# Designing a nanobody against a DUF2695 domain-containing protein

The target, a DUF2695 domain-containing protein from Bradyrhizobium sp. CCBAU 051011: MRREPMKFEILTPKSARWKSFVVLLGNTLTDGLPEGTWRCGNDGSGGSRHRYAEAVMAELGGIDIDGTLAFFREHGGYCDCEILFNVDRPDLNGPLDSAGVTSAAA

The starting nanobody (both chains numbered sequentially): QVQLAESGGGLVQPGGSLRLSCSASGGTILIYRMGWYRQAPGKQRELVASIRMFRGSGTNYADSVKGRFTISRDNVEKRVYLEMNNLKPEDTAVYYCNARGFGAEYWGQGTQVTVSS

Co-folded model of the target and the binder:
Amino acid sequence: MRREPMKFEILTPKSARWKSFVVLLGNTLTDGLPEGTWRCGNDGSGGSRHRYAEAVMAELGGIDIDGTLAFFREHGGYCDCEILFNVDRPDLNGPLDSAGVTSAAA
Amino acid sequence: QVQLAESGGGLVQPGGSLRLSCSASGGTILIYRMGWYRQAPGKQRELVASIRMFRGSGTNYADSVKGRFTISRDNVEKRVYLEMNNLKPEDTAVYYCNARGFGAEYWGQGTQVTVSS
Repeated sequence: MRREPMKFEILTPKSARWKSFVVLLGNTLTDGLPEGTWRCGNDGSGGSRHRYAEAVMAELGGIDIDGTLAFFREHGGYCDCEILFNVDRPDLNGPLDSAGVTSAAA
Repeated sequence: QVQLAESGGGLVQPGGSLRLSCSASGGTILIYRMGWYRQAPGKQRELVASIRMFRGSGTNYADSVKGRFTISRDNVEKRVYLEMNNLKPEDTAVYYCNARGFGAEYWGQGTQVTVSS
């Protein structure tokens, strides 16, 4: 009998799905808006500052949303657009901290 | 459709300097980060430097170029520069401009930098 443990991923710039995430987020932040404008959860409405990123992660599935948001805040991603501006950087790596890439994430 | 154009590559002796330039034209997508990558023959493309285009400065450098290379930007013209000093033979590569925007990523065609005596 085979057992498949549930695995929820912390999504970081080194994750295989990172490019898909930032494309979807960028489209979500601009869809239906005038050229040169974008929306962000940091809009004074009282809701989550990451609500668009949360929706994208929920749609992707299999993501530890709270853990991923903690990672974003640690790297300057305090709202949806700051994930793109401050977290989507090629130098964000941590081979020991990115155990999910090559370690026993299975 | 954004297009990236690189210039400033060439042949230079070890210890020399070059300045690369990249301009973004066309399209209306907001570009929030630009940078330079390089690829030497038989090697993977690697980061050289990147810079934030919005909200003050934010620069990142590969360890192998820190202290020798400087990335800078011109906010008005959507242009970035890479000032390369104290060049070494191991800096020989094709250098590619990269831009990241909302929902898209763009690459230039590349400019050759050759450091040889």

None of these binders has been made or tested; all structures and binding effects are predictions.

## Step 1

Problem: What follows from the binder replacements R52Y in CDR2 and R100H in CDR3?

Solution: The modelled interface deteriorates sharply, with no reliable pose. R52 originally hydrogen-bonds to target N86, and R100 forms a salt bridge with target D88, which mostly uncharged histidine would struggle to maintain. The parent sequence stays.

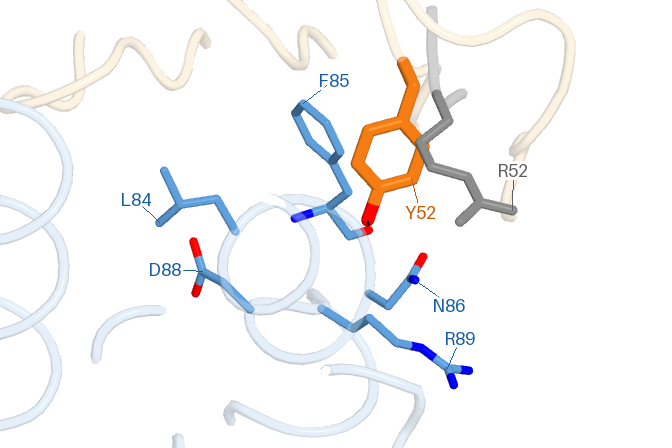
R52Y near target N86, with the old side chain gray, the new orange and target residues blue. Throughout, dashed lines are the polar contacts of just the one model drawn; the text goes by what most predictions agree on, which may be fewer bonds.

## Step 2

Problem: How do Y32R in CDR1 and G103S in CDR3 fare?

Solution: The pair scores about level with the parent sequence and is not kept. R32 still lies against target L84 and F85, trading tyrosine's hydrogen bond to D88 for a salt bridge. S103 hydrogen-bonds to target N27, but binder R100 and F102 lose some packing, perhaps offsetting the gains.

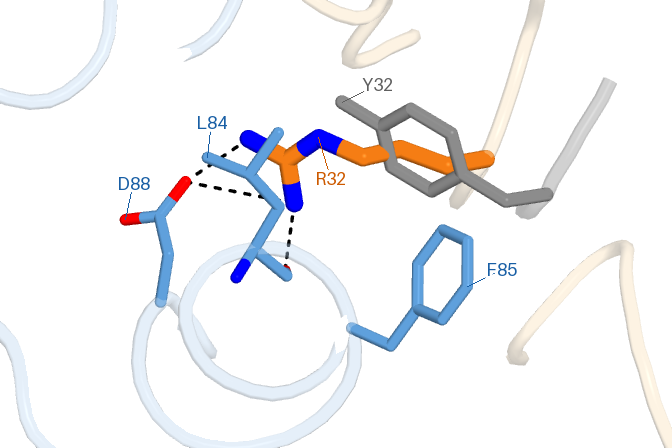
Y32R beside target L84, F85 and D88.

## Step 3

Problem: What happens with R55S in CDR2 and F102L in CDR3?

Solution: The variant is far less likely to bind, by the model, which cannot place it reliably. In the parent sequence, which stays, R55 touches target F85, while F102 nestles among target G26, L29, T30, W38, L84 and F85. Leucine may underfill this largely hydrophobic pocket.

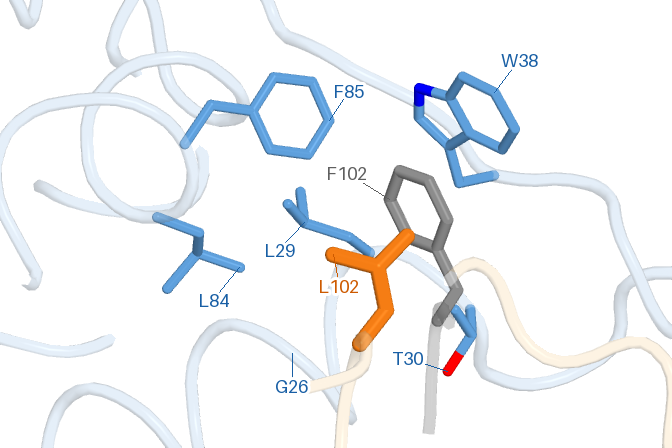
F102L among target L29, W38, L84 and F85.

## Step 4

Problem: What about R33N in CDR1 with G103D?

Solution: The pair is computed to be very unfavorable and is dropped, its pose unresolved. R33 normally hydrogen-bonds to the target's F85 backbone and rests against R89. Asparagine may fall short, while aspartate puts a charge where glycine only grazes the target helix.

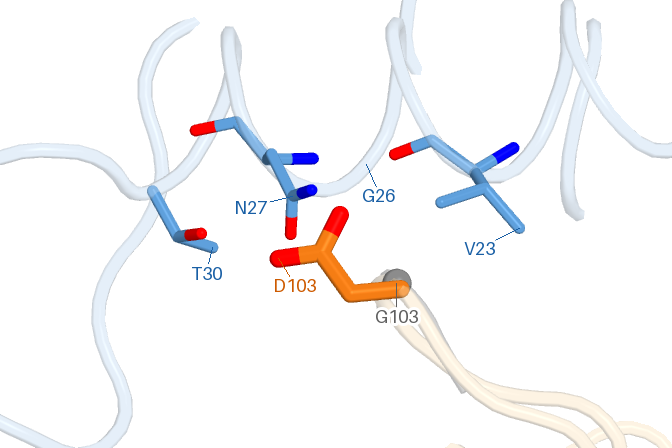
G103D overlaid on the parent's pose near target V23, G26 and N27.

## Step 5

Problem: Y32F removes a hydroxyl and F102Y adds one; what results?

Solution: This rejected pair is predicted to weaken binding greatly, leaving no dependable pose. F32 cannot make tyrosine's hydrogen bond to target D88, and Y102 would bring a polar group into the hydrophobic pocket. Either could be responsible.

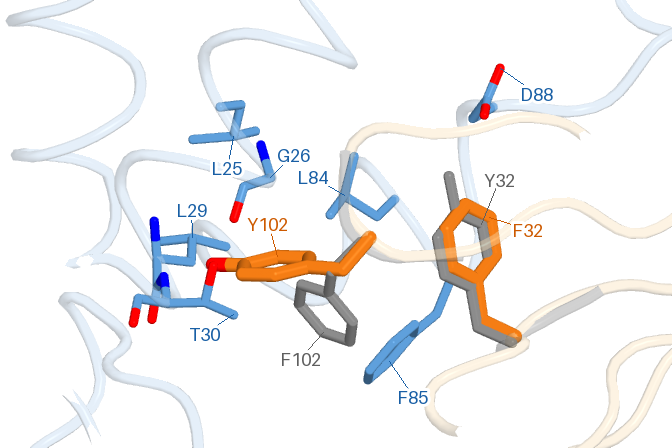
F102Y and Y32F overlaid on the parent's pose near target L29, F85 and D88.

## Step 6

Problem: How does isoleucine do in Y32I and, in CDR2, S50I?

Solution: The variant scores far below the parent sequence and is discarded, its placement uncertain. I32 again lacks a hydrogen-bond donor for target D88. Small S50 sits against target P90, where a branched side chain may not fit.

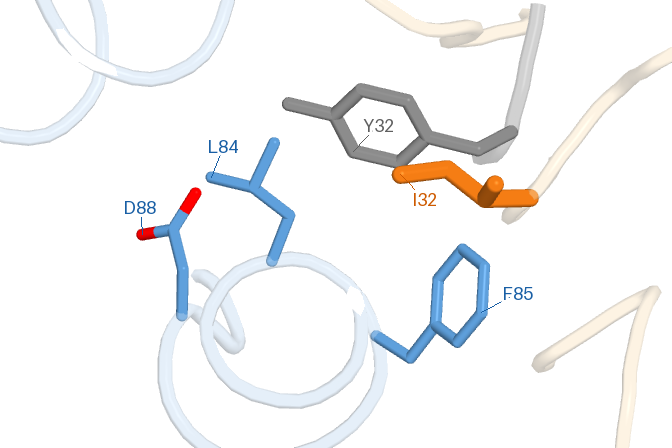
Y32I beside target L84, F85 and D88.

## Step 7

Problem: What comes of combining S50F with F102Y?

Solution: The modelled interface deteriorates severely, and the parent sequence stays. No convincing pose emerges. Both replacements add bulk, plausibly crowding target P90 and the pocket lined by W38.

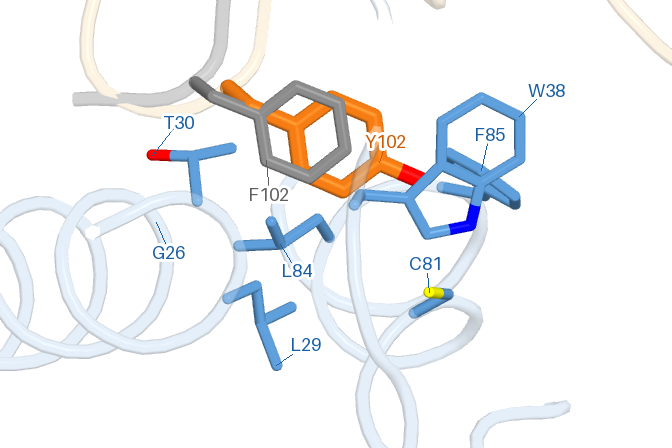
F102Y among target L29, W38, L84 and F85.

## Step 8

Problem: What if R100H is paired with T28P in CDR1?

Solution: The pair is computed to be unfavorable and is set aside. P28 touches target E35 as threonine does, but H100 gives up the D88 salt bridge for packing on target L92. The binder shifts, losing the bonds from Y32 to target D88 and from E105 to target K19. New hydrogen bonds to the target's L84 backbone and N93 apparently do not compensate.

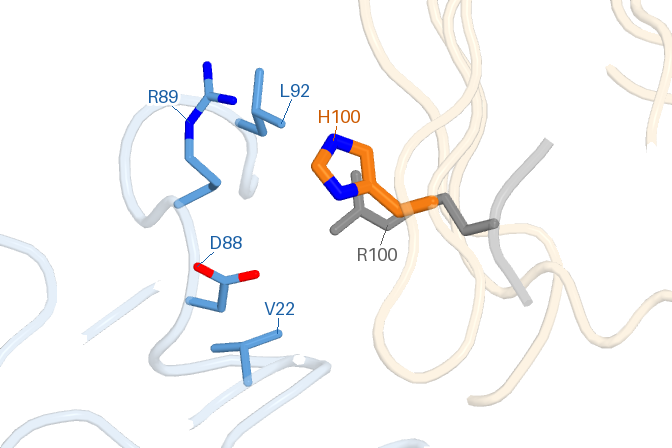
R100H near target D88 and L92.

## Step 9

Problem: How does CDR2 respond to S50R and R55I?

Solution: By the model, the variant is much less likely to bind, and it is dropped without a settled pose. Arginine may be too large beside target P90, and isoleucine removes the long, charged side chain lying against target F85.

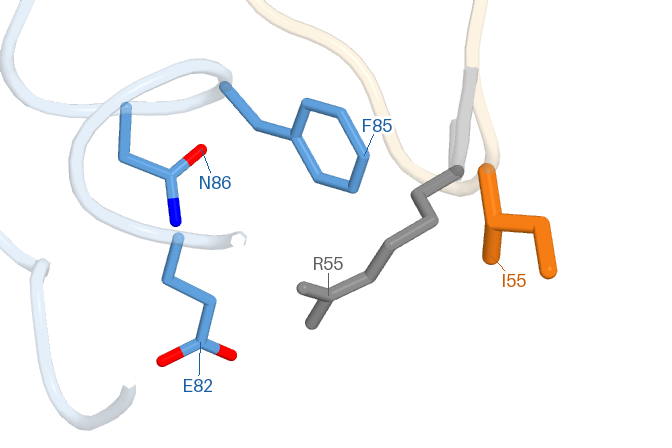
R55I overlaid on the parent's pose near target E82, F85 and N86.

## Step 10

Problem: What do F54K and G56S do in CDR2?

Solution: They are predicted to strengthen binding, and the variant becomes the parent sequence. K54 packs against target W38 and F85 as phenylalanine does, so a ring seems unnecessary here. Position 56 makes no lasting contact before or after. The contacts do not explain the gain.

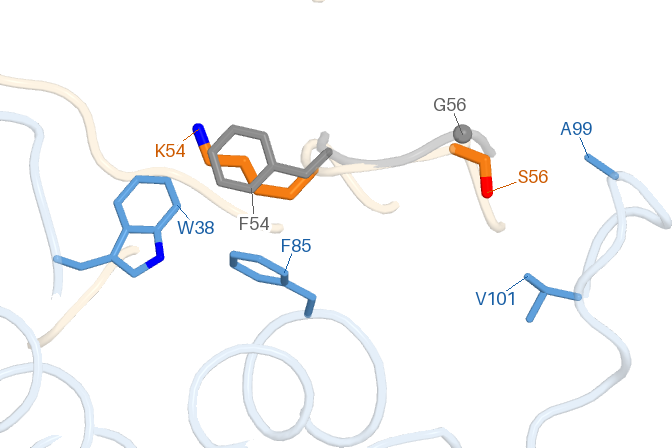
F54K and G56S near target W38 and F85, with the old binder overlaid on the new pose.

## Step 11

Problem: What is the effect of A104Y and E105R in CDR3?

Solution: The modelled interface improves, and both replacements carry forward. Y104 reaches target A106, where alanine has no stable contact. R105 exchanges glutamate's salt bridge with target K19 for one with D88, while still touching K19. As the pose shifts, binder R100 gains packing on target P90 and hydrogen bonds to N93 and the D88 backbone. A second arginine plausibly suits this acidic site.

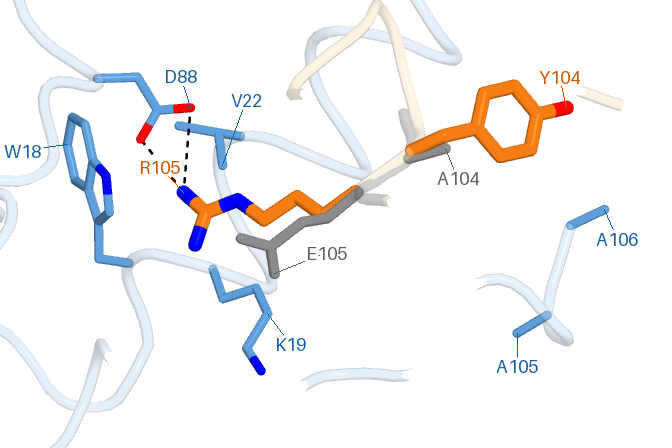
E105R and A104Y near target K19, D88 and A106, with the old binder overlaid on the new pose.

## Step 12

Problem: How do L30D and Y32F affect CDR1's hold?

Solution: The variant scores far below the parent sequence, which stays, and has no trustworthy pose. Aspartate seems a poor substitute for L30's nonpolar packing against target G36 and W38, and F32 again lacks the hydroxyl for target D88.

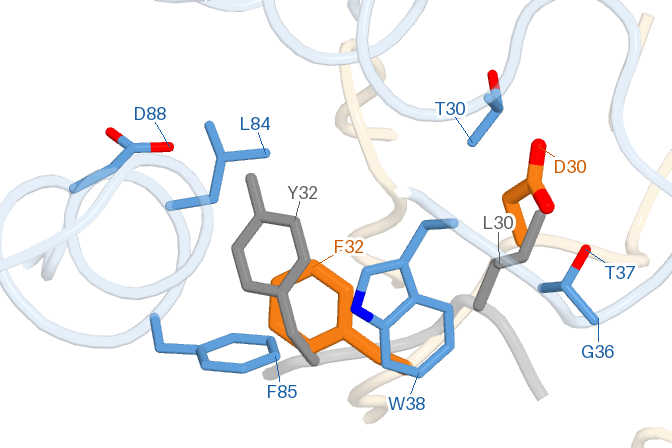
Y32F and L30D near target G36, W38 and D88.

## Step 13

Problem: What follows from R55Y with G103L?

Solution: The pair is predicted to weaken binding and is not adopted. By now R55 forms a salt bridge with target E82; tyrosine keeps only the F85 packing. L103 leans on target N27, which glycine merely brushes, but this apparently cannot replace the charge pair.

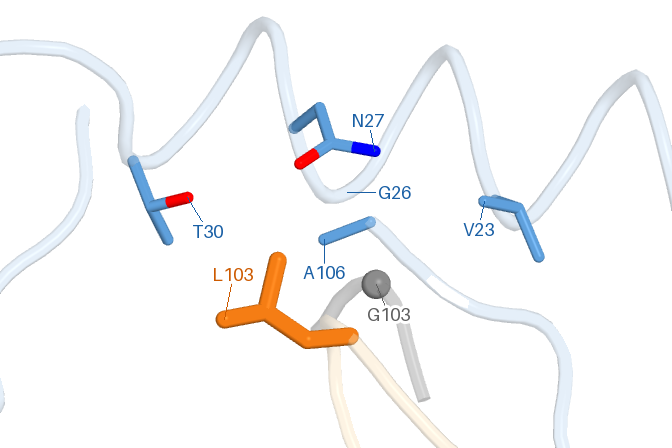
G103L beside target V23, G26 and N27.

## Step 14

Problem: What happens when S50I accompanies the reversion Y104A?

Solution: The combination is computed to be strongly unfavorable and is discarded, with no credible pose. Alanine removes the ring touching target A106, and isoleucine may again crowd target P90.

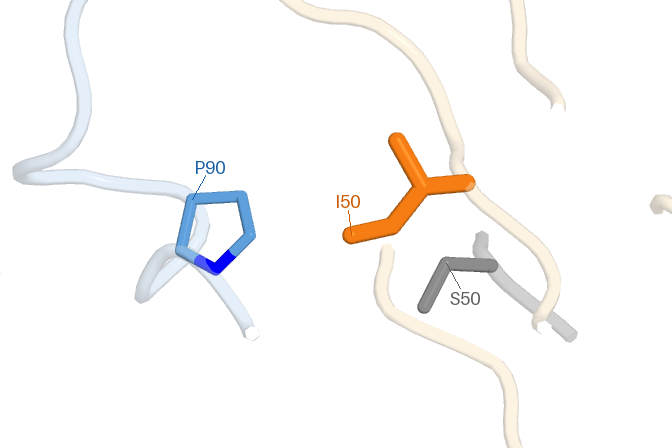
S50I beside target P90.

## Step 15

Problem: How does I29F in CDR1 fare with the reversion R105E?

Solution: The modelled interface deteriorates greatly, so the parent sequence stays. F29 adds target W38 to isoleucine's G36 contact, but E105 loses the D88 salt bridge and turns to target V101. The pose shifts, and binder R33 and R100 lose their hydrogen bonds to the target backbone. Repulsion between E105 and target D88 may contribute.

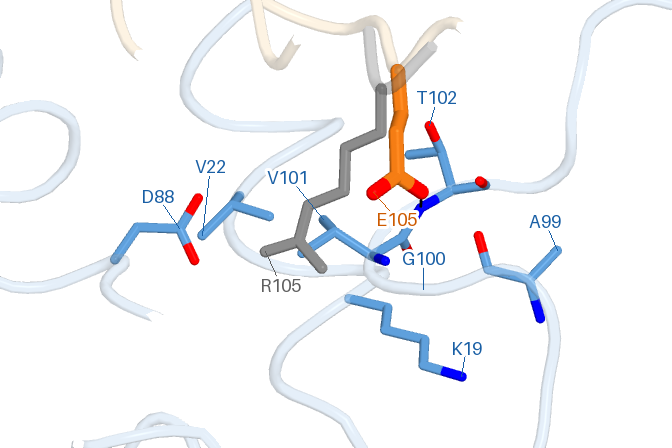
R105E near target K19, D88 and V101.

## Step 16

Problem: What do K54V and R100Y bring?

Solution: This variant, also dropped, is far less likely to bind, by the model. V54 keeps target F85 but loses W38. Y100 hydrogen-bonds to target D88, yet forfeits the salt bridge and the bond to N93. The shifted binder gains bonds to target D91 while losing packing on P90. As with histidine, the missing charge at 100 may matter.

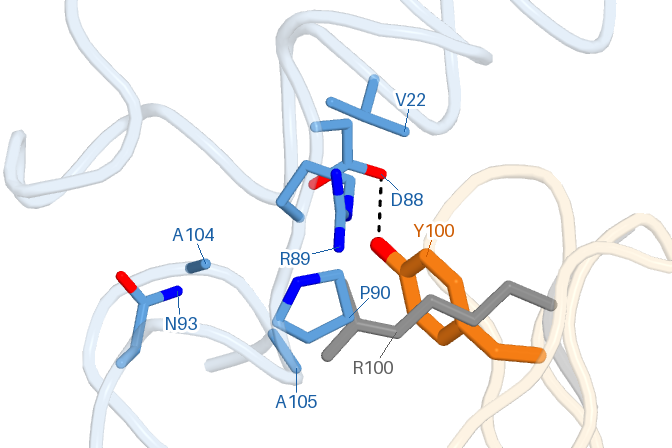
R100Y near target D88, P90 and N93.

## Step 17

Problem: What if Y104A comes with R55K?

Solution: The pair is computed to be roughly neutral, and the parent sequence stays. K55 preserves the salt bridge with target E82 but not the F85 packing, and A104 loses touch with target A106. This suggests that charge matters most at 55, and that S50I is the likelier problem in step 14.

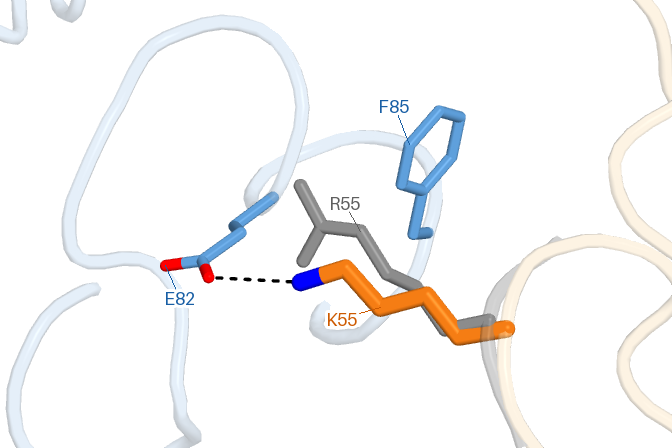
R55K beside target E82 and F85.

## Step 18

Problem: What results from Y32F with F102M?

Solution: The variant scores far below the parent sequence and is rejected, its pose undetermined. The hydroxyl that bonds to target D88 is missing again, and flexible methionine may fill the target's pocket less well than a flat ring.

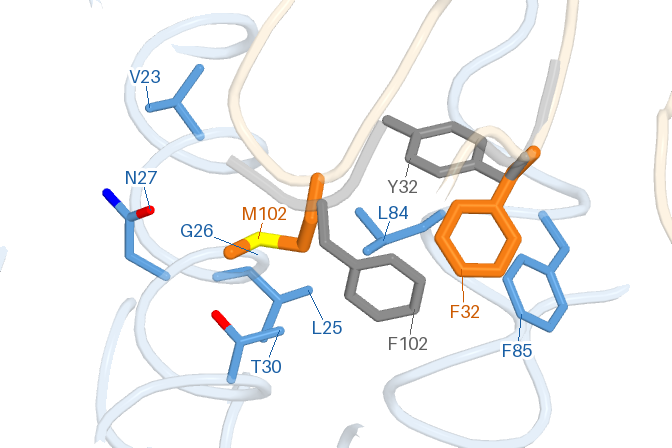
F102M and Y32F overlaid on the parent's pose near target G26, L84 and F85.

## Step 19

Problem: How do the smaller side chains of I29S and R52N fare?

Solution: The pair is predicted to strengthen binding and is kept. S29 only skims target G36, where isoleucine packs. N52 trades arginine's F85 packing and N86 hydrogen bond for a bond to the target's F85 backbone. Binder R33 loses its own bond to that backbone, and W107 leaves target V101. Compact asparagine may fit better, but the contacts do not clearly explain the gain.

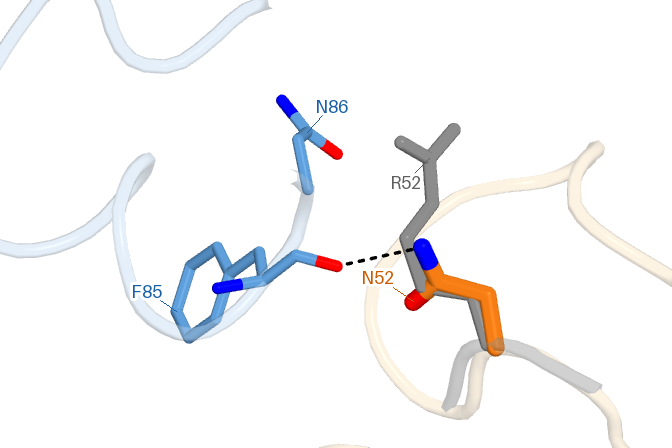
R52N beside target F85 and N86.

## What the target wants

The best design carries I29S, R52N, F54K, G56S, A104Y and E105R. It scores far above the starting nanobody, and its predicted interface is confident.

Its sequence: QVQLAESGGGLVQPGGSLRLSCSASGGTSLIYRMGWYRQAPGKQRELVASINMKRSSGTNYADSVKGRFTISRDNVEKRVYLEMNNLKPEDTAVYYCNARGFGYRYWGQGTQVTVSS

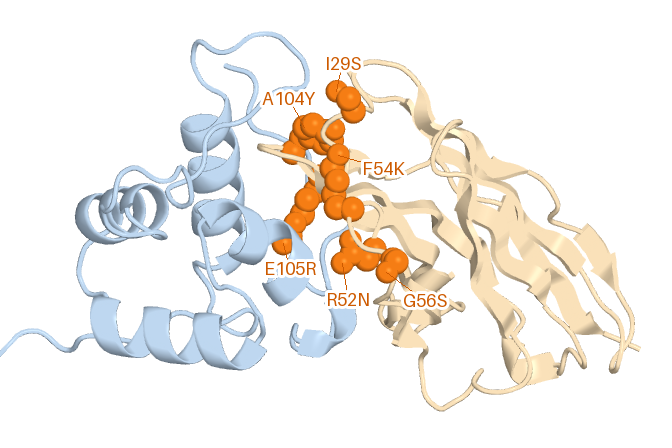
The final complex, with the target pale blue, the binder pale orange and changed side chains as orange spheres.

Because replacements come in pairs, individual preferences are inferred. The predictions favor nonpolar packing around target W38, L84 and F85, with binder F102 in the pocket and L30 alongside. They also favor surrounding target D88 with arginines at binder positions 100 and 105 and a hydrogen-bond donor, tyrosine or arginine, at 32.

In CDR2, they favor small serine at 50 against target P90, asparagine at 52 for the target's F85 backbone, lysine at 54 against that residue's ring, and a positive charge at 55 for target E82. Binder R33, L47 and N60 cover target R89 to D91, although R33 sits near R89's like charge.

The predictions argue against enlarging binder position 50, replacing F102, putting a purely nonpolar residue at 32, or removing the positive charges at 55, 100 and 105. Aspartate at 30 or 103 and leucine at 103 also appear only in variants computed to be unfavorable.